The binder, an antibody Fv, covered one face of the first helix of the GpW protein from Desulfoluna spongiiphila, along with part of a second helix and the end of a strand.

Target: MAYTQDDLSAVQTAIISLATGKRVVRVMLSSGKTIEYDTAGLKDLKTLRSEIQAELNAAAGKRRFFRTVTSKGL

Starting antibody: VH: DVKLVESGGGLVKLGGSLKLSCAASGFTFSSFRMSWVRQTPEKRLELVATIGSKGKITYHPDTMKGRFTISRDNAKNTLYLQMSSLKSEDTALYYCARLSISPGYYEAYWGQGTTLTVSS VL: DVVMTQTPLSLPVSLGDPASISCRSSQSFVDVNGNTNLHWYLQKPGQSPKLLIYKVSNRDSGVPDKFSGSGSGTDFTLKISRVEAEDQGVYFCSQQFGFLITFGGGTKLEIK

Structure prediction before any mutation:
């Protein structure tokens, strides 16, 4: 199942929640998959954000270009 | 034209329950996330909840969690807010809102609001 | 939690004078597209909030160029070059973090 804009938004909210004091966040994706992250998992959550963004960019372009999406800070 | 019309507000006793509705028209409802935002008597704005476009993903701030449930019926173009265990601080004007971020631009649409008054 | 602090809370201004409103966020945030989703609204008496400025500095359609937004990181400013009676109301900053939306406490602008 492909990622959605709602998945991106859920992951962004989880990142800010960890950054602002939550010890643990649960992320539910549109697939129904639920993943739990703590502060040690923040890097993995940012990696997931980048993967979702790359997939959404590819779908929106409808062209045969690959785009490199560089993760930036928070 | 985008239209958002809230309904279902009224006077409710402490500890009571109420369900708000928002009728949406003028856009493809199932393509947009939706939010409930309330305005207190002191005119402060507070997010109550956000729901993803397909109704699968929701967000409730901690102060709302467990008492308020956002939902949607995309076949009826309707957003809902189920409220329970109401407290005096829940007295507010409740707005239905479409607050959409896109690369390069942003659109914001608000309804006129429906008033909830919680009495002791 | 993300706290948005607006100053001043009350802003009496003489007709024709400039005005400046500050918004400070407890958390900086830049999305994957490089945008800061910090927005400004005006709520006139008896009306719903209306968008003025989106993503820090972009005027919404139909908003006069006397309104300008600026800032970065955690500090943002809305400026009004010449205040008119129709500019009265409550100004809110708002920041959006995915599904989380936060609001400043508001600034009531009045002609004195």
């Amino acid at each position: 199942m492909a990622y959605t804009q709602d998945d991106l938004s859920a992951v962004q909210t989880a990142i800010i929640s960890l950054a602002t004091g939550k010890r643990v966040v649960r992320v539910m994706l549109s697939s129904g998959k639920t993943i739990e992250y703590d502060t040690a998992g923040l890097k993995d959550l940012k990696t997931l954000r980048s993967e979702i963004q790359a997939e959404l960019n590819a779908a929106a372009g409808k062209r045969r270009f690959f785009r490199t999406v560089t993760s930036k800070g928070l | 034209d985008v239209k958002l019309v809230e309904s279902g507000g009224g006077l409710v006793k402490l500890g009571g329950s109420l369900k708000l509705s928002c009728a949406a028209s003028g856009f493809t409802f199932s393509s947009f996330r939706m939010s409930w935002v309330r305005q207190t008597p002191e005119k402060r704005l507070e997010l109550v909840a956000t729901i993803g476009s397909k109704g699968k993903i929701t967000y409730h701030p901690d102060t709302m969690k467990g008492r308020f449930t956002i939902s949607r019926d995309n076949a009826k173009n309707t957003l809902y807010l189920q409220m329970s265990s109401l407290k005096s601080e829940d007295t507010a004007l409740y707005y239905c809102a479409r607050l959409s971020i896109s690369p390069g631009y942003y659109e914001a649409y608000w309804g006129q609001g429906t008033t909830l008054t919680v009495s002791s | 939690d993300v706290v948005m602090t607006q100053t001043p809370l009350s802003l009496p201004v003489s007709l024709g004078d400039p005005a400046s409103i500050s918004c400070r966020s407890s958390q900086s945030f830049v999305d994957v597209n490089g945008n800061t989703n910090l927005h400004w609204y005006l709520q006139k008496p008896g009306q719903s909030p209306k968008l003025l400025i989106y993503k820090v500095s972009n005027r919404d359609s139909g908003v006069p160029d006397k309104f300008s937004g600026s800032g970065s990181g955690t500090d943002f400013t809305l400026k009004i070059s010449r205040v008119e009676a129709e500019d009265q109301g409550v100004y809110f900053c708002s920041q959006q973090f995915g599904f989380l939306i936060t609001f400043g406490g508001g600034t009531k602008l009045e002609i004195k």

Numbering ran sequentially along each chain. The heavy chain met the acidic target Asp6, the light-chain CDR3 backbone hydrogen-bonded to target Thr13, and light-chain side chains gathered around the hydrophobic target Ile16. All structures and outcomes here came from computation, and none was measured.

## Design 1

Heavy-chain Ser53Lys was combined with light-chain Gly98Gln and Phe99Leu. The serine had hydrogen-bonded to target Asp6, the glycine had grazed the first helix, and the phenylalanine had rested on target Asp6 and Ser9. The calculation strongly disfavored the design relative to the start and found no reliable pose. Glutamine may have crowded the helix.

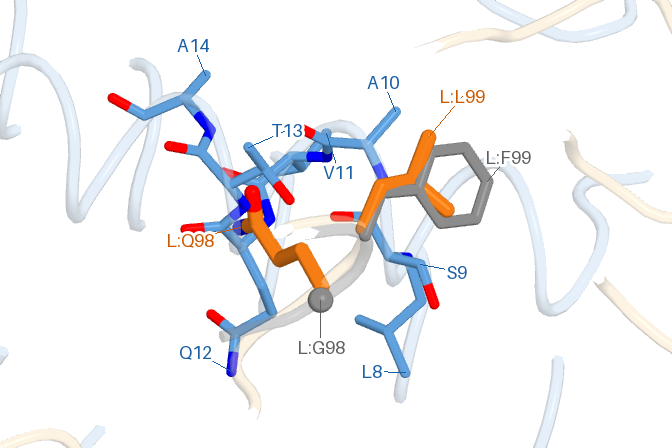
Light-chain Gly98Gln and Phe99Leu overlaid on the earlier pose near target Ser9 and Thr13, with old side chains gray, new ones orange and target residues blue. Throughout, dashed lines are the polar contacts of just the one model drawn; a bond that most other predictions lack is treated as absent in the text.

## Design 2

Heavy-chain Ser53Asp replaced a hydrogen-bond partner of target Asp6, and light-chain Gln27Met changed a residue lying against target Ile16 and Thr20. This design was predicted to bind worse. Methionine kept both contacts, whereas aspartate retained only the backbone hydrogen bond and put negative charge beside target Asp6, suggesting repulsion.

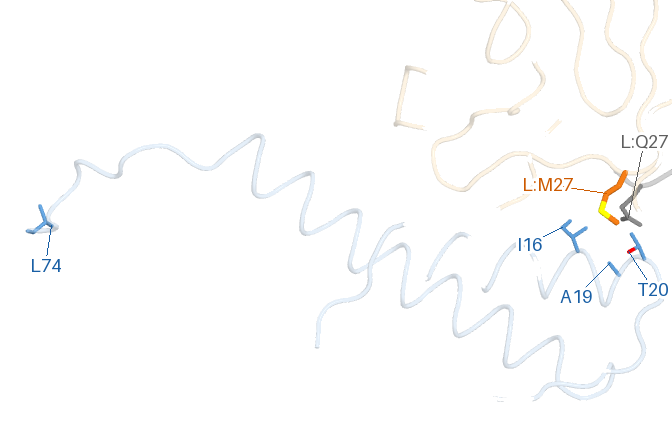
Light-chain Gln27Met with target Ile16 and Thr20.

## Design 3

Light-chain Gln27Leu and Phe99His altered the packing at both ends of the first helix, over target Ile16 and Thr20 and over Asp6 and Ser9. The predicted effect was strongly negative. No dependable complex emerged, leaving the cause unclear, though histidine offers less hydrophobic surface than phenylalanine.

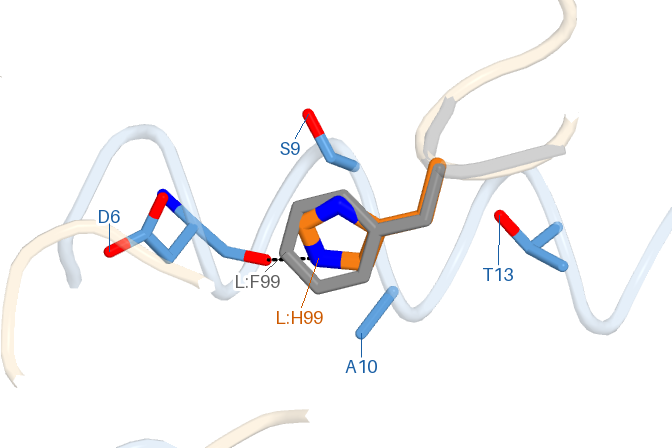
Light-chain Phe99His with target Asp6, Ser9 and Thr13.

## Design 4

Heavy-chain Tyr59Leu removed a ring from target Thr13, while light-chain Asn33Tyr enlarged a residue that had only brushed target Gln53. By the model, binding became less likely. Leucine still touched target Thr13, and the new tyrosine hydrogen-bonded to target Gln5. That bond perhaps failed to repay the lost aromatic packing.

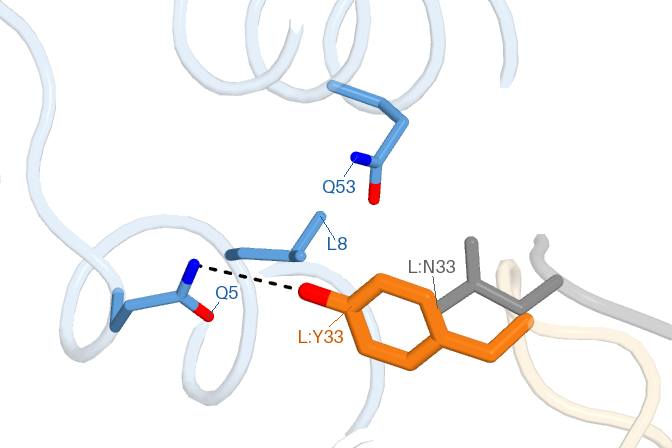
Light-chain Asn33Tyr with target Gln5 and Gln53.

## Design 5

Light-chain Phe97Met and Phe99Leu replaced two rings, the first on target Ile16 and the second on target Asp6 and Ser9. The pair was disfavored by the calculation. Both backbones still bonded to target Thr13 and methionine stayed on Ile16, but leucine traded Asp6 for Ala10. Flat, rigid rings may have fitted this helix better.

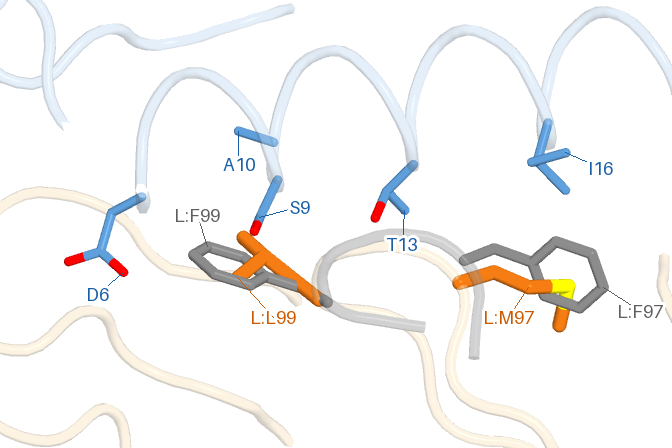
Light-chain Phe97Met and Phe99Leu with target Ser9, Thr13 and Ile16.

## Design 6

Heavy-chain Phe32His changed a residue without lasting target contact, and heavy-chain Ser53Ala removed the hydroxyl bonded to target Asp6. The design was predicted to bind better and became the running best. Alanine kept the backbone bond, and heavy-chain Arg33 gained a salt bridge to target Asp6, although light-chain Leu100 lost its bond to target Thr13. The same bridge had appeared in disfavored designs, so it was an incomplete explanation.

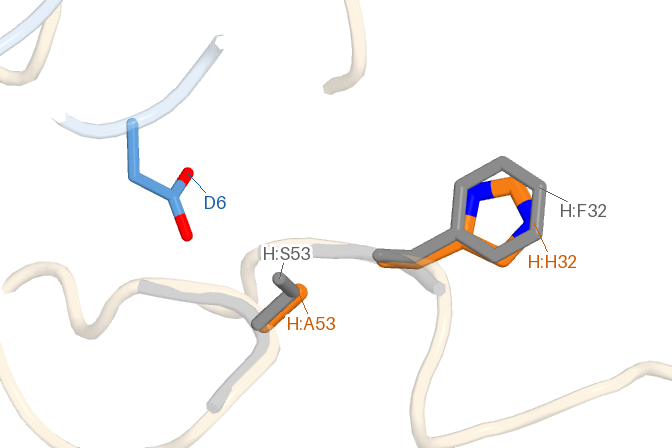
Heavy-chain Phe32His and Ser53Ala with target Asp6.

## Design 7

Heavy-chain Ile57Tyr enlarged a residue nestled among target Asp6, Ala10, Leu29 and Ser30, and light-chain Phe99Tyr added a hydroxyl to the ring on target Asp6 and Ser9. Predicted binding was far worse than for the running best. The antibody could not be placed confidently, possibly because one or both tyrosines lacked room.

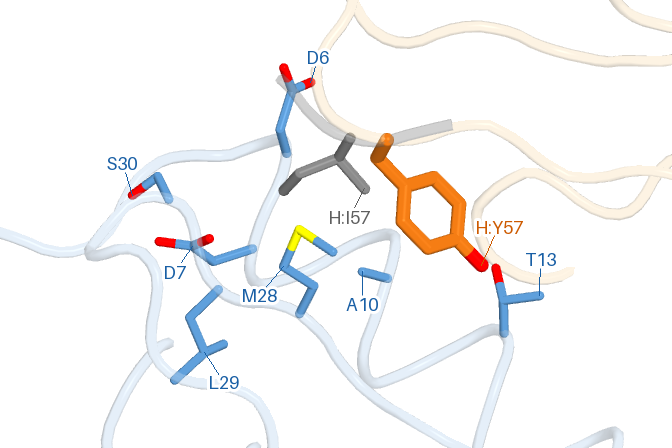
Heavy-chain Ile57Tyr with target Asp6, Ala10, Leu29 and Ser30.

## Design 8

Heavy-chain Ala53Lys lengthened a residue whose backbone bonded to target Asp6, and light-chain Gly98Gln added a side chain where glycine had skimmed target Ser9, Gln12 and Thr13. The calculation strongly disfavored them, giving no trustworthy pose. Light-chain Phe99 was intact this time, so these two substitutions sufficed, plausibly through crowding.

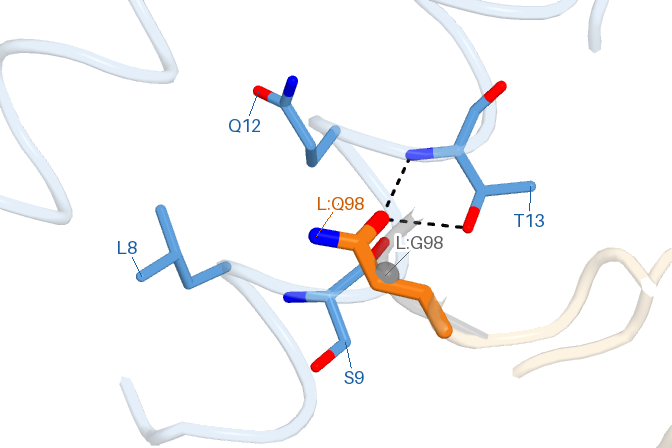
Light-chain Gly98Gln with target Ser9, Gln12 and Thr13.

## Design 9

Heavy-chain Tyr59Thr shortened the residue on target Thr13, and light-chain Val32His replaced one lying against target Arg49 and Gln53. The model judged binding far less likely. Threonine scarcely reached target Thr13, histidine shifted from target Arg49 to Ser50, and light-chain Asp1 lost its bonds to target Thr20. These losses apparently outweighed contacts gained elsewhere.

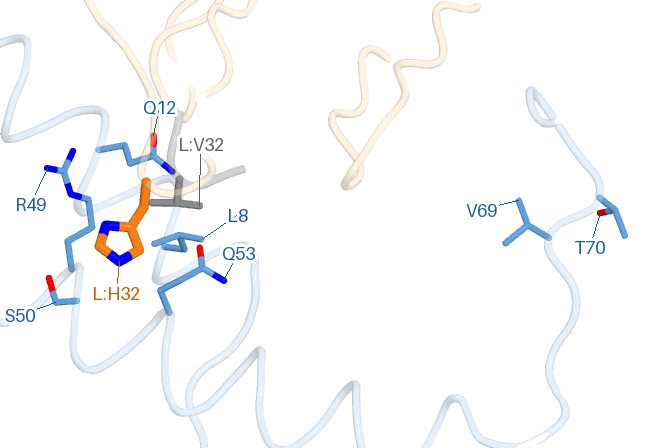
Light-chain Val32His with target Arg49, Ser50 and Gln53.

## Design 10

Light-chain Phe97Tyr modified the ring on target Ile16, and light-chain Gly98Leu replaced the glycine beside the first helix. The predicted effect was large and negative, with no credible pose. Leucine had now fared like glutamine, hinting that size mattered more than polarity at light-chain position 98.

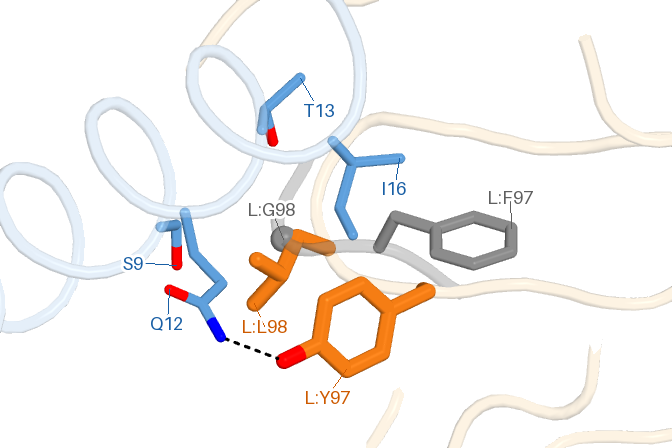
Light-chain Phe97Tyr and Gly98Leu with target Gln12, Thr13 and Ile16.

## Design 11

Heavy-chain Gly52Ala added a methyl where glycine had grazed target Asp6, while light-chain Phe97Leu and Phe99Leu removed the rings on target Ile16, Asp6 and Ser9. This combination was predicted to bind far worse. Without a reliable structure, crowding and lost packing could not be told apart.

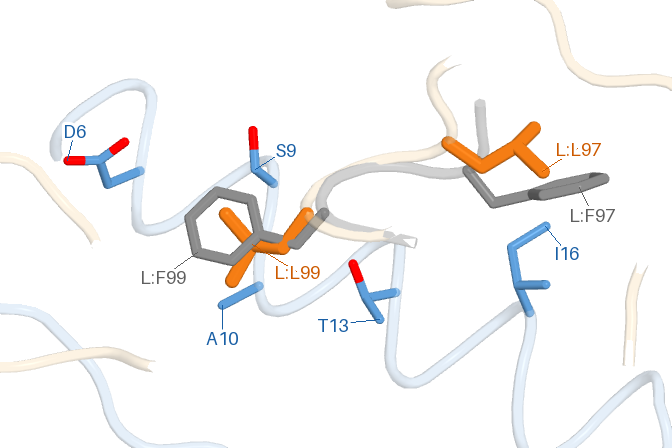
Light-chain Phe97Leu and Phe99Leu with target Asp6, Ser9 and Ile16.

## Design 12

Heavy-chain Pro103Met, at a site without steady contact, accompanied light-chain Gly98Asn and Phe99Ile, whose original residues had faced target Ser9 and Thr13. The set was strongly disfavored by the calculation. No convincing pose resulted, perhaps because the altered light-chain loop no longer fitted against the helix.

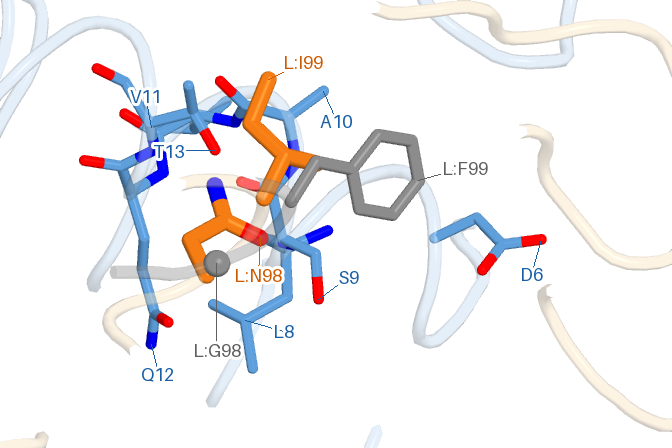
Light-chain Gly98Asn and Phe99Ile overlaid on the earlier pose near target Ser9 and Thr13.

## Design 13

Heavy-chain Pro103Asp and Gly104Asp put acidic side chains at CDR3 positions that had made no persistent target contact. The predicted effect was positive, and both were carried into the running best. Neither aspartate held the target directly. Light-chain Val2 gained contact with target Ile16 and light-chain Val32 with target Leu8 and Gln12, while the heavy-chain Arg33 salt bridge disappeared and light-chain Phe29 left target Gln12. Altered loop shape or long-range attraction was conceivable, but the contacts did not settle the cause.

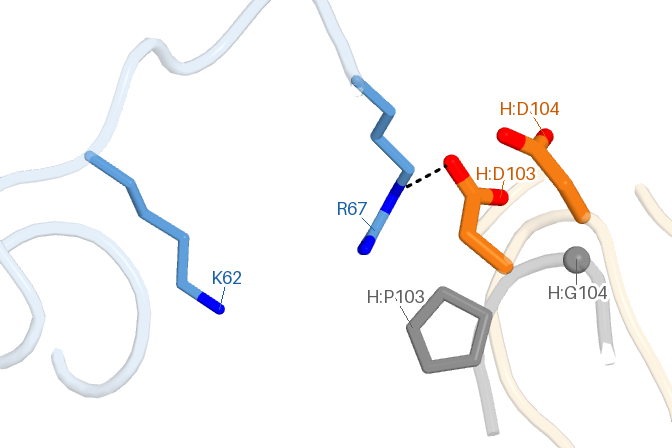
Heavy-chain Pro103Asp and Gly104Asp with target Lys62 and Arg67.

## Design 14

Heavy-chain Ala53His and Tyr109Val came with light-chain Leu100Thr. In the running best, the alanine backbone had bonded to target Asp6 and the leucine backbone once more to target Thr13, while the tyrosine had no stable contact. Binding was modelled as far less likely. Histidine added a bond to target Asp6, but light-chain positions 97 and 100 both lost theirs to target Thr13, probably the greater cost.

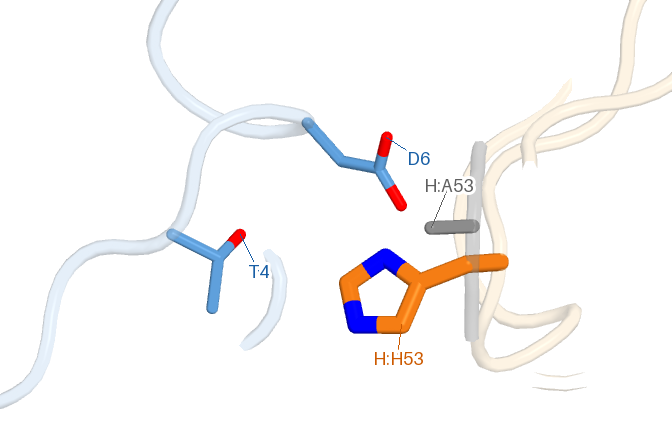
Heavy-chain Ala53His with target Thr4 and Asp6.

## Design 15

Heavy-chain His32Ala and Arg98Ser shrank two residues that had not consistently touched the target. The design was predicted to bind worse. The replacements also made no steady contact, but light-chain Val2 left target Ile16 and light-chain Val32 lost its bond to target Gln12, suggesting an indirect effect.

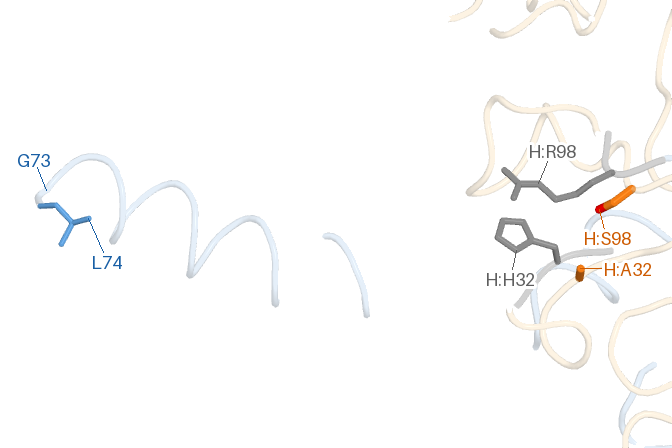
Heavy-chain His32Ala and Arg98Ser with target Gly73 and Leu74.

## Design 16

Heavy-chain Asp104Tyr changed a residue without a regular target partner, and light-chain Phe97Val removed a ring from target Ile16. The predicted effect was roughly neutral, and the running best stood. Valine lost the backbone bond to target Thr13 but lay against Gln12 and Ile16, while tyrosine found no lasting contact. The ring at light-chain position 97 therefore seemed dispensable in this combination.

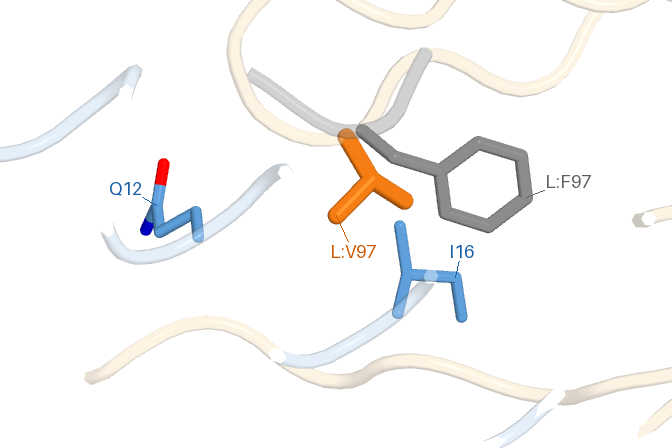
Light-chain Phe97Val with target Gln12 and Ile16.

## Design 17

Heavy-chain Gly52Thr and light-chain Phe99His replaced residues that had, respectively, brushed and pressed against target Asp6. The calculation strongly disfavored the pair. Both new residues touched that aspartate, with histidine bonding to its backbone, but heavy-chain Ile57 exchanged target Asp6, Leu29 and Ser30 for Met28. Threonine may have displaced the isoleucine.

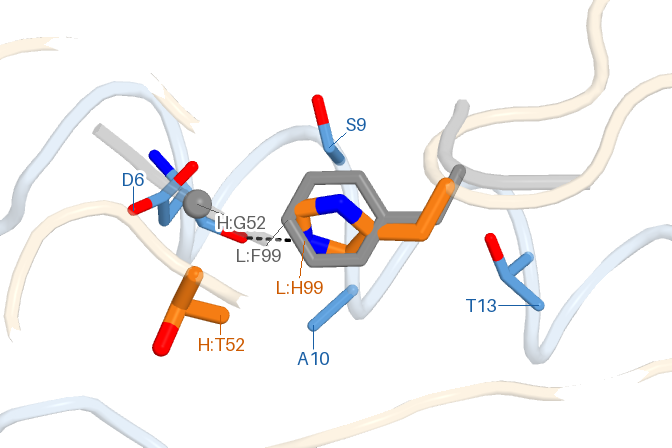
Heavy-chain Gly52Thr and light-chain Phe99His with target Asp6, Ser9 and Ala10.

## Design 18

Heavy-chain Arg33Ser, Ala53Ser and Leu99Phe were made together. The arginine had hydrogen-bonded to target Ser9, the alanine backbone had bonded to target Asp6, and the leucine had lacked steady contact. The design was favored by the calculation and became the running best. Heavy-chain Ser53 regained its side-chain bond to target Asp6, which heavy-chain Ser33 only grazed, and the new phenylalanine made no lasting contact. Light-chain Phe99 also reached target Ala10. The restored bond and added packing may have helped, but no substitution was tested alone.

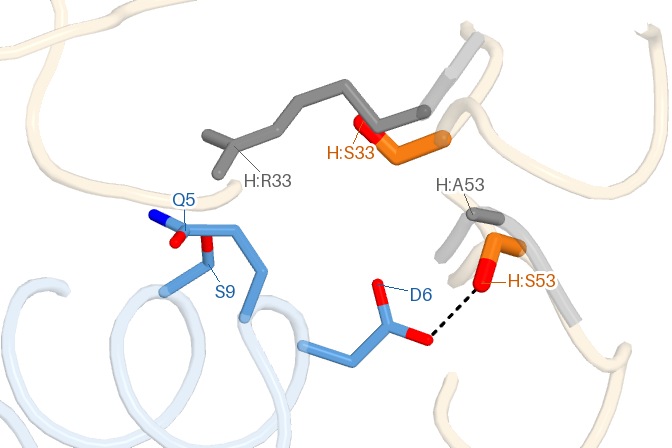
Heavy-chain Arg33Ser and Ala53Ser with target Gln5, Asp6 and Ser9.

## What the predictions favored

Design 18 was the best overall, with a confidently modelled interface and far better predicted binding than the start. It carried heavy-chain Phe32His, Arg33Ser, Leu99Phe, Pro103Asp and Gly104Asp, with the light chain unchanged.

Final antibody: VH: DVKLVESGGGLVKLGGSLKLSCAASGFTFSSHSMSWVRQTPEKRLELVATIGSKGKITYHPDTMKGRFTISRDNAKNTLYLQMSSLKSEDTALYYCARFSISDDYYEAYWGQGTTLTVSS VL: DVVMTQTPLSLPVSLGDPASISCRSSQSFVDVNGNTNLHWYLQKPGQSPKLLIYKVSNRDSGVPDKFSGSGSGTDFTLKISRVEAEDQGVYFCSQQFGFLITFGGGTKLEIK

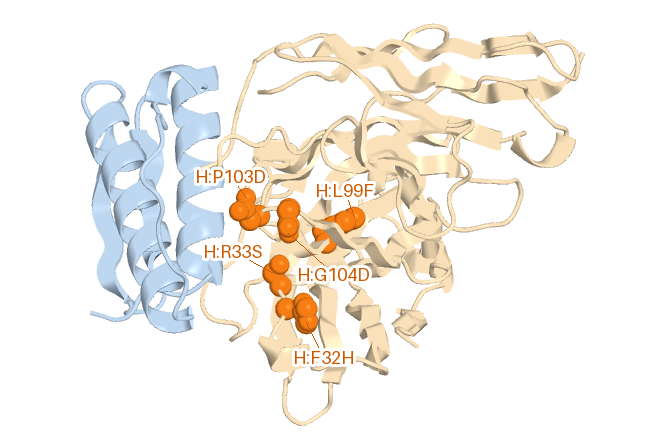
The final complex, with the target pale blue, the binder pale orange and side chains differing from the start as orange spheres.

None of the retained substitutions gripped the target directly, so their benefit was presumably indirect. At target Asp6, the predictions favored serine or alanine at heavy-chain position 53, with hydrophobic heavy-chain Ile57 and light-chain Phe99 alongside. Target Thr13 was held by the ring of heavy-chain Tyr59 and the backbone of light-chain residues 97, 99 and 100. Target Ile16 suited nonpolar cover from light-chain Val2, Phe29 and Phe97, though valine seemed tolerable at the last. At the edges, light-chain Val32 lay on the second helix, light-chain Asp1 bonded to target Thr20, and heavy-chain Asp62 paired with target Lys22.

Because substitutions always came in groups, the features to avoid remained inferences. The calculation disfavored every design that enlarged heavy-chain Gly52 or light-chain Gly98, put a charged or bulky residue at heavy-chain position 53, or replaced heavy-chain Tyr59 or light-chain Phe99.